Q: The target is the ribosomal silencing factor RsfS, with this sequence: MQERIERIIKILDAKKAEAIEAIDMSGREYIAKCVIIATTMGERHAYSLTDDLKEGLKDEGEQFLGIESSGDWVVIDLGDILIHLMSAQYRAKYNIEEFLSKLKEVKA

The starting design is a 76-residue minibinder: SNNMSEEEVRRAILDFKIEAGLSDSDYFPLKVIVILFFRGGRNPKIAELLIDYLGSAIEDPELRKAFIKLAKKIVN

Here is the predicted structure of the unmutated complex.
Amino acid sequence: MQERIERIIKILDAKKAEAIEAIDMSGREYIAKCVIIATTMGERHAYSLTDDLKEGLKDEGEQFLGIESSGDWVVIDLGDILIHLMSAQYRAKYNIEEFLSKLKEVKA
Amino acid sequence: SNNMSEEEVRRAILDFKIEAGLSDSDYFPLKVIVILFFRGGRNPKIAELLIDYLGSAIEDPELRKAFIKLAKKIVN
């Protein structure tokens, strides 16, 4: 798990994604064990990061179960890892970090 | 209705987008709910929290109400 997270962060950082956070959700009734969130400069940057993740993880045994996108927000589903690529404006509007923090406070 | 397939659910949210005239960005939170609900093993507790959270970001009260109503049908 930790090596996979570090590999993903390295790919995102190399392409200048900002404020990259990895949120540990292990031990919770949540669909993923880890959620990675990164800030992008916009749609073009988010799609470029997505392409780099596909290429860099292709031979590492990752399965891309789904990629959903809407310009300023891309969600990449690797099964036990979810990746959110969001513009700064969208990250502030939908504040996934706060949602996950509140989810952690709910008893299992 | 509580046995809707993921494909049927994805179609229903697309139809809602078209009927309500939603932009891609206003529609996308419904897709996030679909992903998390089916990936979360149809967990109603997580779904309810996610619906309320994403709905609170919608500024238009009529759109927010319609979004929450549709999302609750999906997860029921």
């Amino acid at each position: 798990m930790q090596e996979r997270i570090e590999r993903i962060i390295k790919i995102l950082d190399a392409k200048k994604a900002e404020a990259i956070e990895a949120i540990d959700m292990s031990g919770r009734e949540y669909i993923a064990k880890c959620v990675i969130i990164a800030t992008t400069m916009g749609e073009r940057h988010a799609y470029s990061l997505t392409d780099d993740l596909k290429e860099g993880l292709k031979d590492e045994g990752e399965q891309f179960l789904g990629i959903e996108s809407s310009g300023d927000w891309v969600v990449i589903d690797l099964g036990d890892i979810l990746i959110h690529l969001m513009s700064a404006q969208y990250r502030a509007k939908y504040n996934i970090e706060e949602f996950l923090s509140k989810l952690k406070e709910v008893k299992a | 209705s509580n046995n809707m397939s993921e494909e049927e659910v994805r179609r229903a949210i697309l139809d809602f987008k078209i009927e309500a005239g939603l932009s891609d960005s206003d529609y996308f939170p419904l897709k996030v709910i679909v992903i998390l609900f089916f990936r979360g093993g149809r967990n109603p507790k997580i779904a309810e929290l996610l619906i309320d959270y994403l709905g609170s970001a919608i500024e238009d009260p009529e759109l927010r109400k319609a979004f929450i109503k549709l999302a609750k049908k999906i997860v029921n």

A: Every structure and binding outcome discussed here is a computational prediction, not a measurement.

Q: What does L54Y do in the binder's third helix?

A: Leu54 rests against the target's Tyr94. With tyrosine there, predicted binding is about the same, so the starting design remains the template, the best so far and the basis for the next substitution. The ring reaches both Trp73 and Tyr94 of the target, suggesting room for extra bulk but little reward for it.

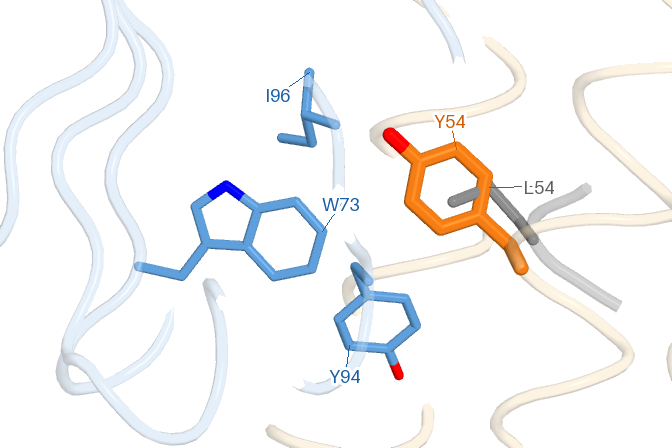
L54Y beside target Trp73, Tyr94 and Ile96, with the old side chain in gray, the new one in orange and target residues in blue. Dashes in these pictures mark polar contacts in a single prediction; only those that persist from model to model count as bonds in the text.

Q: What about N43D, in a binder loop?

A: Asn43 only grazes target Glu29. The design ranks level with the template, which stays. Asp43 has no lasting contact with the target, so this position probably contributes little.

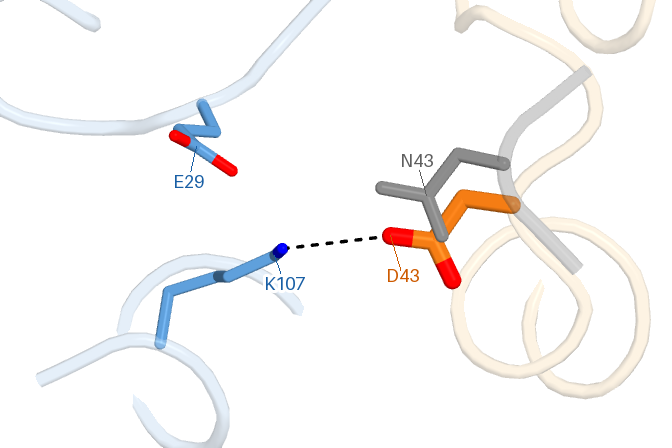
N43D with target Glu29 and Lys107.

Q: And I46R, in the third helix?

A: Ile46 lies against target Tyr30. The substitution is computed to be neutral and is not kept. Arg46 preserves that contact and forms a salt bridge with target Glu29, while binder Arg39 reaches target Leu65. The charge pair may only repay the cost of shedding water.

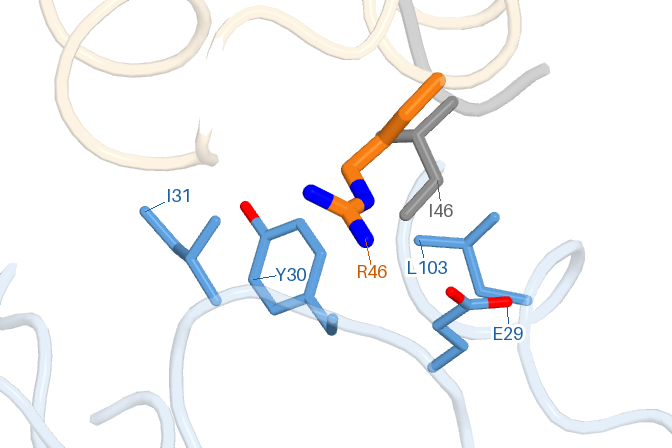
I46R with target Glu29, Tyr30, Ile31 and Leu103.

Q: How does Y53H fare in the same helix?

A: Tyr53 hydrogen-bonds to the backbone of target Asn95 and leans on target Phe99. The design ranks far higher and becomes the template. His53 bonds to the target backbone at both Tyr94 and Asn95, and fits against Glu98 as well as Phe99. Binder Leu36 also gains contact with target Tyr30. The compact ring, with its two nitrogens, seems to combine hydrogen bonding and packing better in this setting.

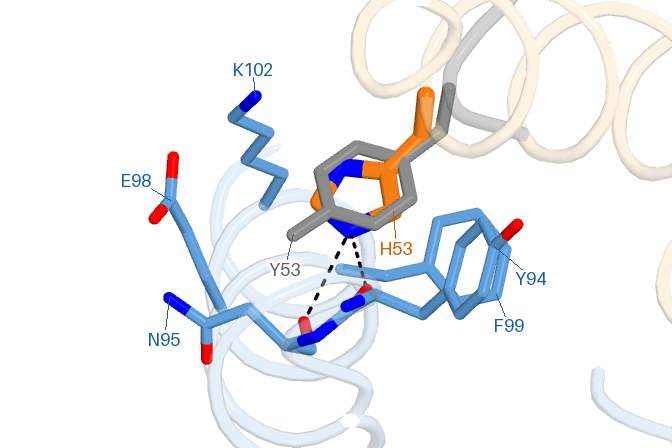
Y53H among target Tyr94, Asn95, Glu98, Phe99 and Lys102.

Q: What happens with K31R+H53L?

A: Lys31, in the second helix, forms a salt bridge with target Glu68, and His53 makes the contacts just described. Predicted binding is much weaker, and the pair is dropped. Arg31 keeps the salt bridge. Leu53 touches target Tyr94, Asn95 and Phe99, but its side chain cannot hydrogen-bond. That is a plausible cause, although the substitutions are not separated and binder Asp26 also loses its salt bridge to target Lys93.

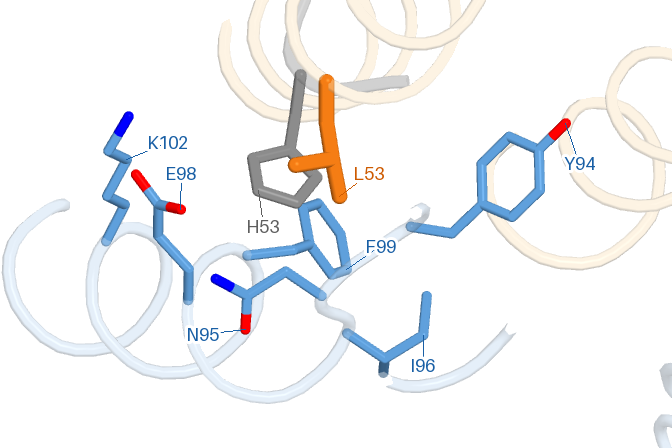
H53L with target Tyr94, Asn95, Ile96, Glu98, Phe99 and Lys102.

Q: And a polar side chain there, H53N?

A: His53 bonds to the target backbone while touching Glu98 and Phe99. Asparagine is expected to hurt greatly, so histidine stays. Asn53 retains the backbone bonds and the Phe99 contact but misses Glu98, and binder Leu36 leaves target Tyr30. Hydrogen bonds alone apparently do not reproduce what histidine offers.

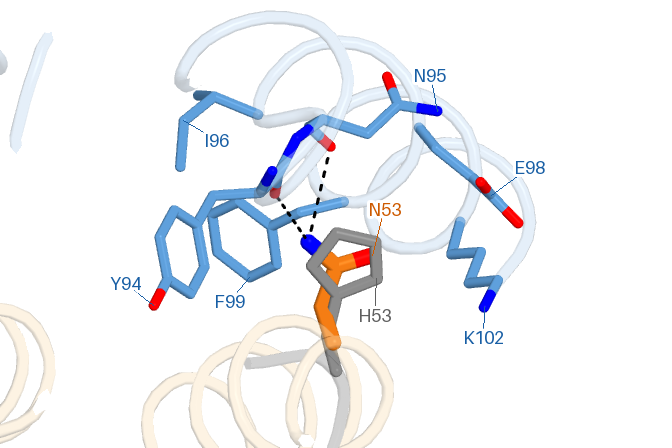
H53N with target Tyr94, Asn95, Ile96, Glu98, Phe99 and Lys102.

Q: What about an aromatic one, H53F?

A: This again replaces the histidine bonded to target Tyr94 and Asn95. The design ranks far lower and is set aside. Phe53 lies against target Asn95, Glu98 and Phe99 without hydrogen bonds, and binder Leu36 again loses target Tyr30. Together, these variants suggest that this template benefits from having a ring and polar atoms in one small side chain.

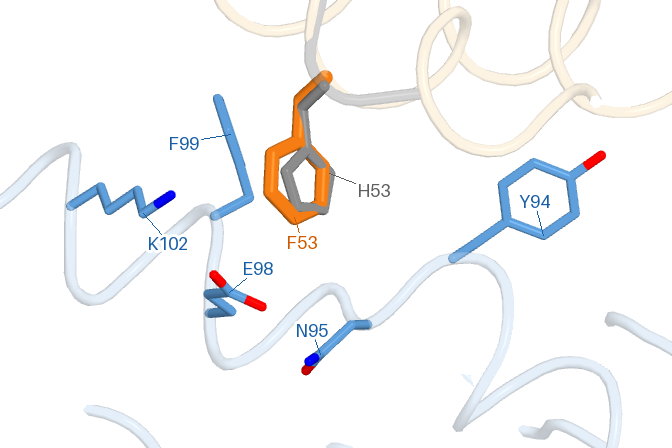
H53F with target Tyr94, Asn95, Glu98, Phe99 and Lys102.

Q: What does F28V do in the second helix?

A: Phe28 spreads across the target's strands, covering Glu68, Ser69, Ser70, Trp73 and Val75. Valine is computed to be strongly unfavorable and is not adopted. It reaches only Ser70 and Trp73, so it is probably too short to cover this surface.

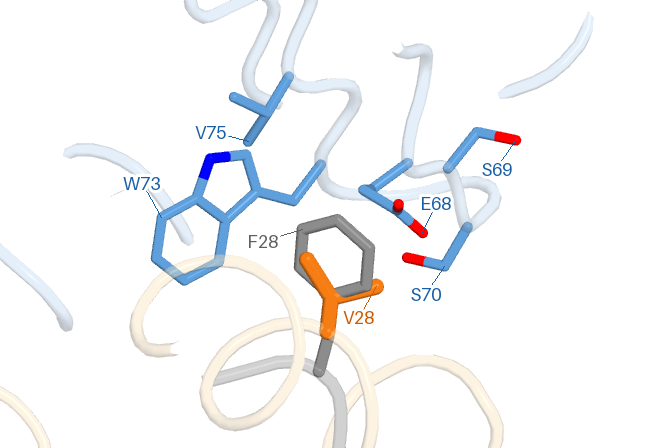
F28V against target Glu68, Ser69, Ser70, Trp73 and Val75.

Q: How does I46V compare?

A: In this template, Ile46 touches target Glu29 and Tyr30. Predicted binding is weaker with valine, so isoleucine remains. Val46 keeps Tyr30 and trades Glu29 for target Leu103, while the salt bridge from binder Asp26 to target Lys93 disappears. Since arginine is tolerated here, reach may matter more than strict hydrophobicity.

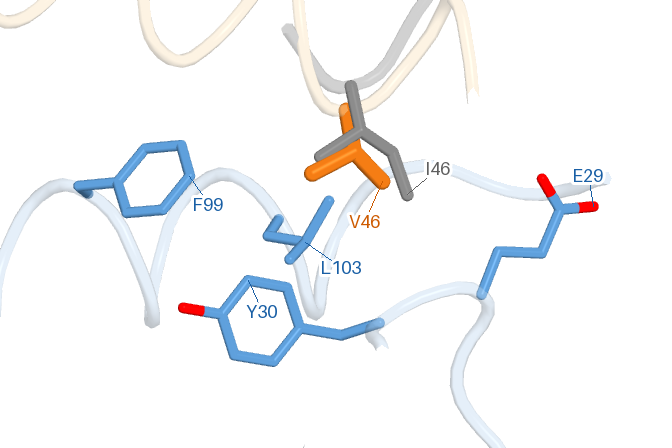
I46V with target Glu29, Tyr30, Phe99 and Leu103.

Q: And A57Y, farther along the third helix?

A: Ala57 sits against target Lys93 and Tyr94. The design ranks lower, leaving the template unchanged. Tyr57 touches the same residues, but other contacts shift: binder His53 loses target Glu98, and binder Leu36 exchanges target Tyr30 for Leu82. The large ring may nudge the binder out of its seat.

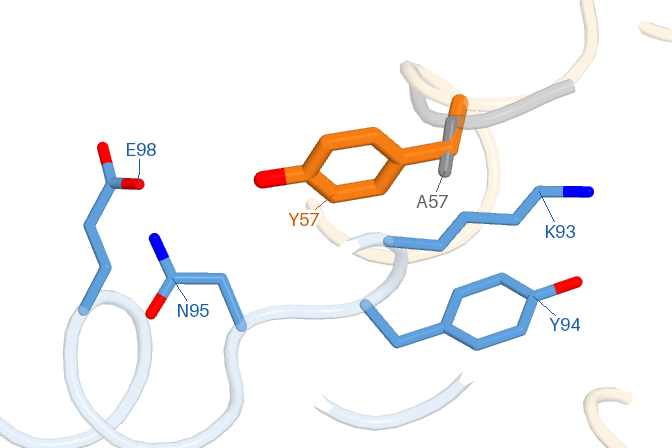
A57Y near target Lys93, Tyr94, Asn95 and Glu98.

Q: What comes of D24Y, in the second helix?

A: Asp24 just brushes target Ser70. The substitution is expected to hurt considerably and is discarded. Tyr24 meets target Ser69 and Ser70 and bonds to the Ser69 backbone. However, binder Ser25 stops packing against target Tyr90, though it gains a backbone bond there, and binder Asp26 and Leu36 lose target Lys93 and Tyr30, respectively. The local gains seem to come at the expense of the wider fit.

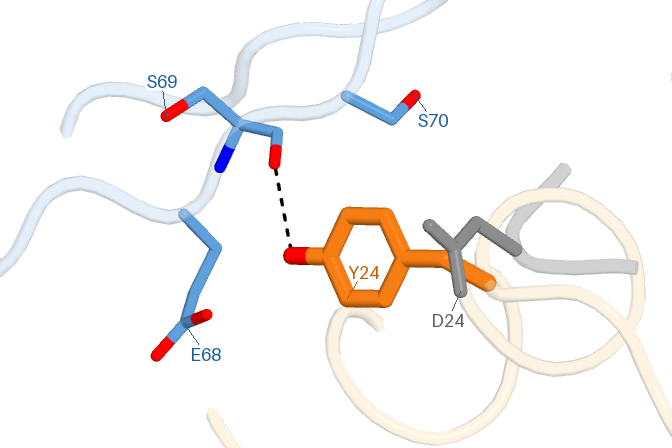
D24Y beside target Glu68, Ser69 and Ser70.

Q: What about P29A, in the same helix?

A: Pro29 contacts target Tyr94. Predicted binding is stronger with alanine, and the template now carries Y53H+P29A. Ala29 touches target Trp73 as well as Tyr94, and binder Ser25 and Asp26 gain hydrogen bonds to Tyr94. Proline constrains the backbone and lacks an amide hydrogen, so replacing it may let this stretch of helix settle against the target.

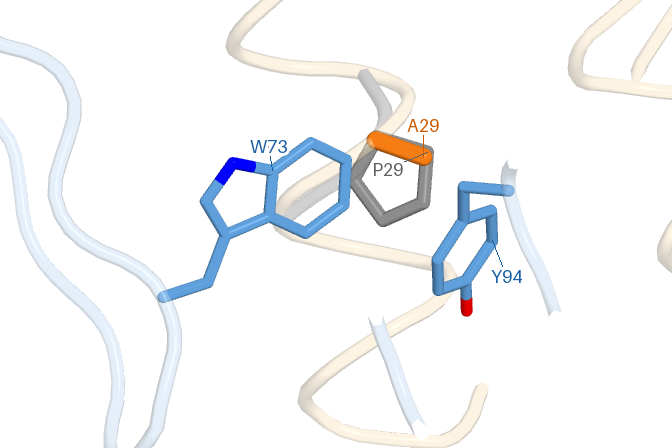
P29A with target Trp73 and Tyr94.

Q: How does L54D fare?

A: Leu54 still rests on target Tyr94. Aspartate is computed to be highly unfavorable, so leucine stays. Asp54 makes no stable target contact, and binder Leu36, His53 and Ala57 lose their packing against target Ile31, Glu98 and Lys93, respectively. Given that tyrosine is tolerated, the position probably needs a sizable nonpolar surface, which a short, charged side chain cannot supply.

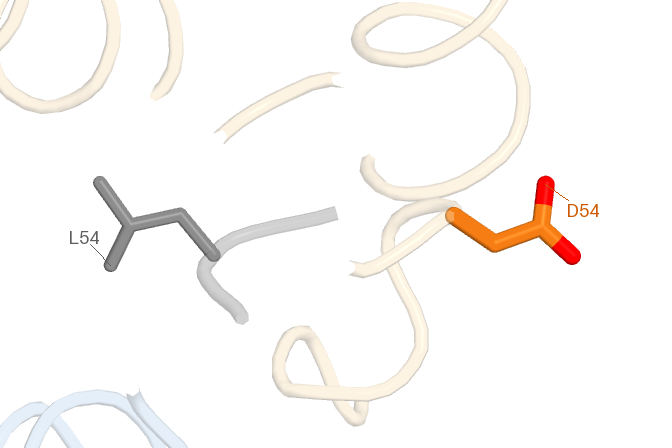
L54D with the old binder laid onto the new pose and no target residue near enough to be drawn.

Q: What happens with F28M+L36V?

A: Both lie in the second helix, where Phe28 covers the strand surface around target Trp73 and Leu36 touches target Ile31. The pair is expected to help and joins the template. Met28 reaches every residue that phenylalanine does, and Val36 touches target Tyr30 and Ile31. Hydrogen bonds involving the backbone also form from binder Asp24 to target Ser70 and from binder Lys31 to target Ser69. A flexible side chain and a smaller one may let the helix sit closer, but neither can be credited alone.

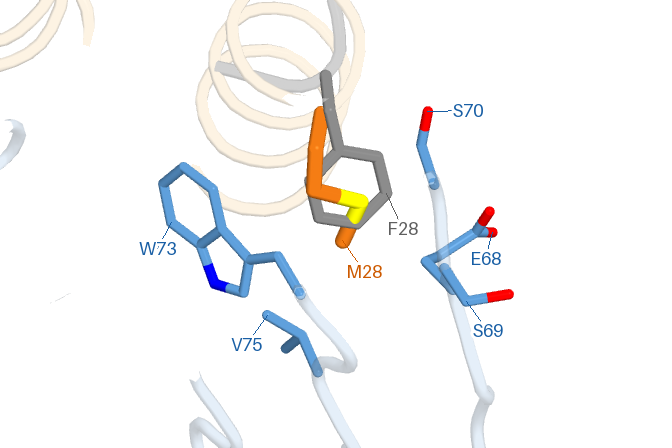
F28M against target Glu68, Ser69, Ser70, Trp73 and Val75.

Q: And S25E+V34I, also in the second helix?

A: Ser25 nestles against target Tyr90 and Tyr94 and hydrogen-bonds to the latter, while Val34 has no persistent target contact. Predicted binding is essentially unchanged, and neither substitution is kept. Glu25 retains Tyr90, gives up Tyr94 and bonds to the backbone of target Asp72, close to that residue's own negative charge. The gains and costs may cancel. Ile34 stays off the interface.

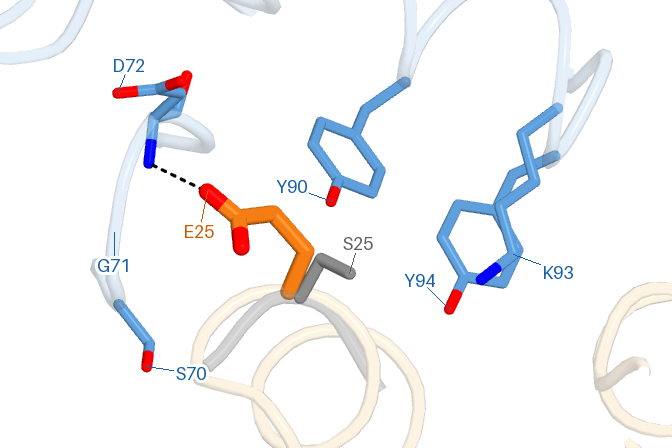
S25E with target Ser70, Gly71, Asp72, Tyr90, Lys93 and Tyr94.

Q: What does K45N+H53Y do in the third helix?

A: Lys45 forms a salt bridge with target Glu29, and His53 holds the target backbone at Tyr94 and Asn95 while touching Glu98 and Phe99. The design ranks about even with the template, which is retained. Asn45 has no regular target partner, and Tyr53 keeps the Asn95 bond and touches Asn95 and Phe99. Binder Val32 and Leu49 gain target His84 and Phe99, which might compensate. The contacts do not really explain the tie, given histidine's large earlier advantage; that advantage may depend on the surrounding sequence.

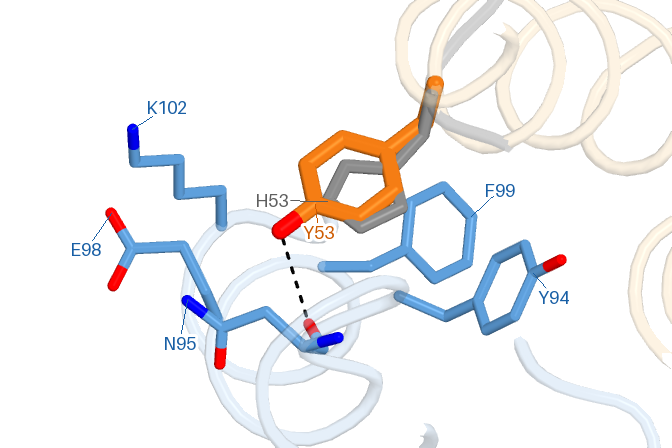
H53Y among target Tyr94, Asn95, Glu98, Phe99 and Lys102.

Q: How does S25M compare?

A: Ser25, as before, engages target Tyr90 and Tyr94. Methionine is expected to make little difference and is not carried forward. It lies along target Gly71, Asp72, Trp73 and Tyr90, and binder Lys31 adds packing against target Glu68. Broader packing plausibly offsets the lost hydrogen bonds to Tyr94.

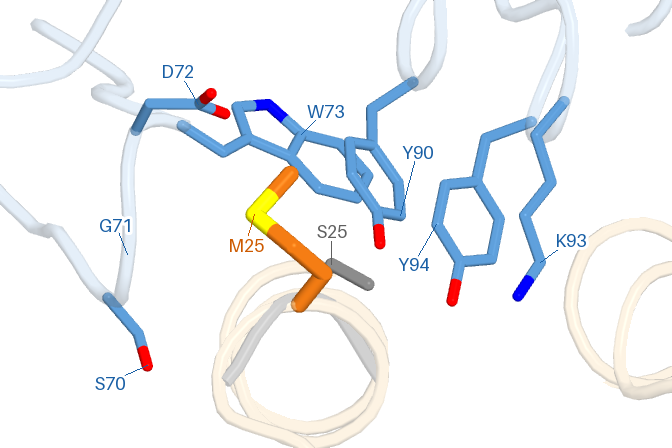
S25M with target Ser70, Gly71, Asp72, Trp73, Tyr90, Lys93 and Tyr94.

Q: Which design comes out best overall?

A: The one carrying F28M+P29A+L36V+Y53H, which ranks far higher than the start and has a confidently predicted interface. Its sequence is: SNNMSEEEVRRAILDFKIEAGLSDSDYMALKVIVIVFFRGGRNPKIAELLIDHLGSAIEDPELRKAFIKLAKKIVN

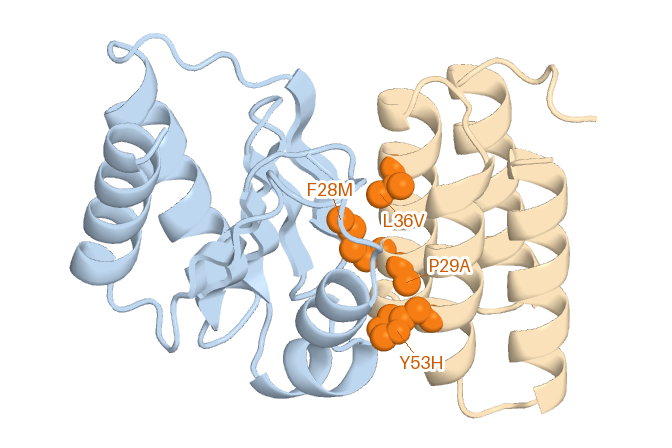
The whole final complex, with the target in pale blue, the binder in pale orange and the side chains that differ from the start as orange spheres.

Q: What does this target want from a binder?

A: The predictions favor two helices that together cover the target's strand surface around Trp73, the stretch from Tyr90 to Phe99, and the loop at Tyr30 and Ile31.

In the binder's second helix, they favor a long nonpolar side chain at 28, alanine over proline at 29, and valine at 36 when paired with Met28. Binder Val32 and Ile35 add packing on the strands. Positive side chains meet the target's acidic ones, with binder Arg10 and Lys31 pairing with target Glu68, and binder Arg39 with target Asp77.

In the third helix, they favor histidine at 53, which both packs and bonds to the target backbone, although tyrosine matches it in a later template alongside K45N. They also prefer leucine or tyrosine at 54, a small residue at 57, and more reach than valine offers at 46. Binder positions 25, 34 and 43 tolerate the substitutions tried.

The predictions disfavor valine at 28, aspartate at 54, a bulky tyrosine at 24 or 57, and leucine, asparagine or phenylalanine at 53, with leucine seen only alongside K31R. A new local contact appears to be worth little if the rest of the interface loosens to make room for it.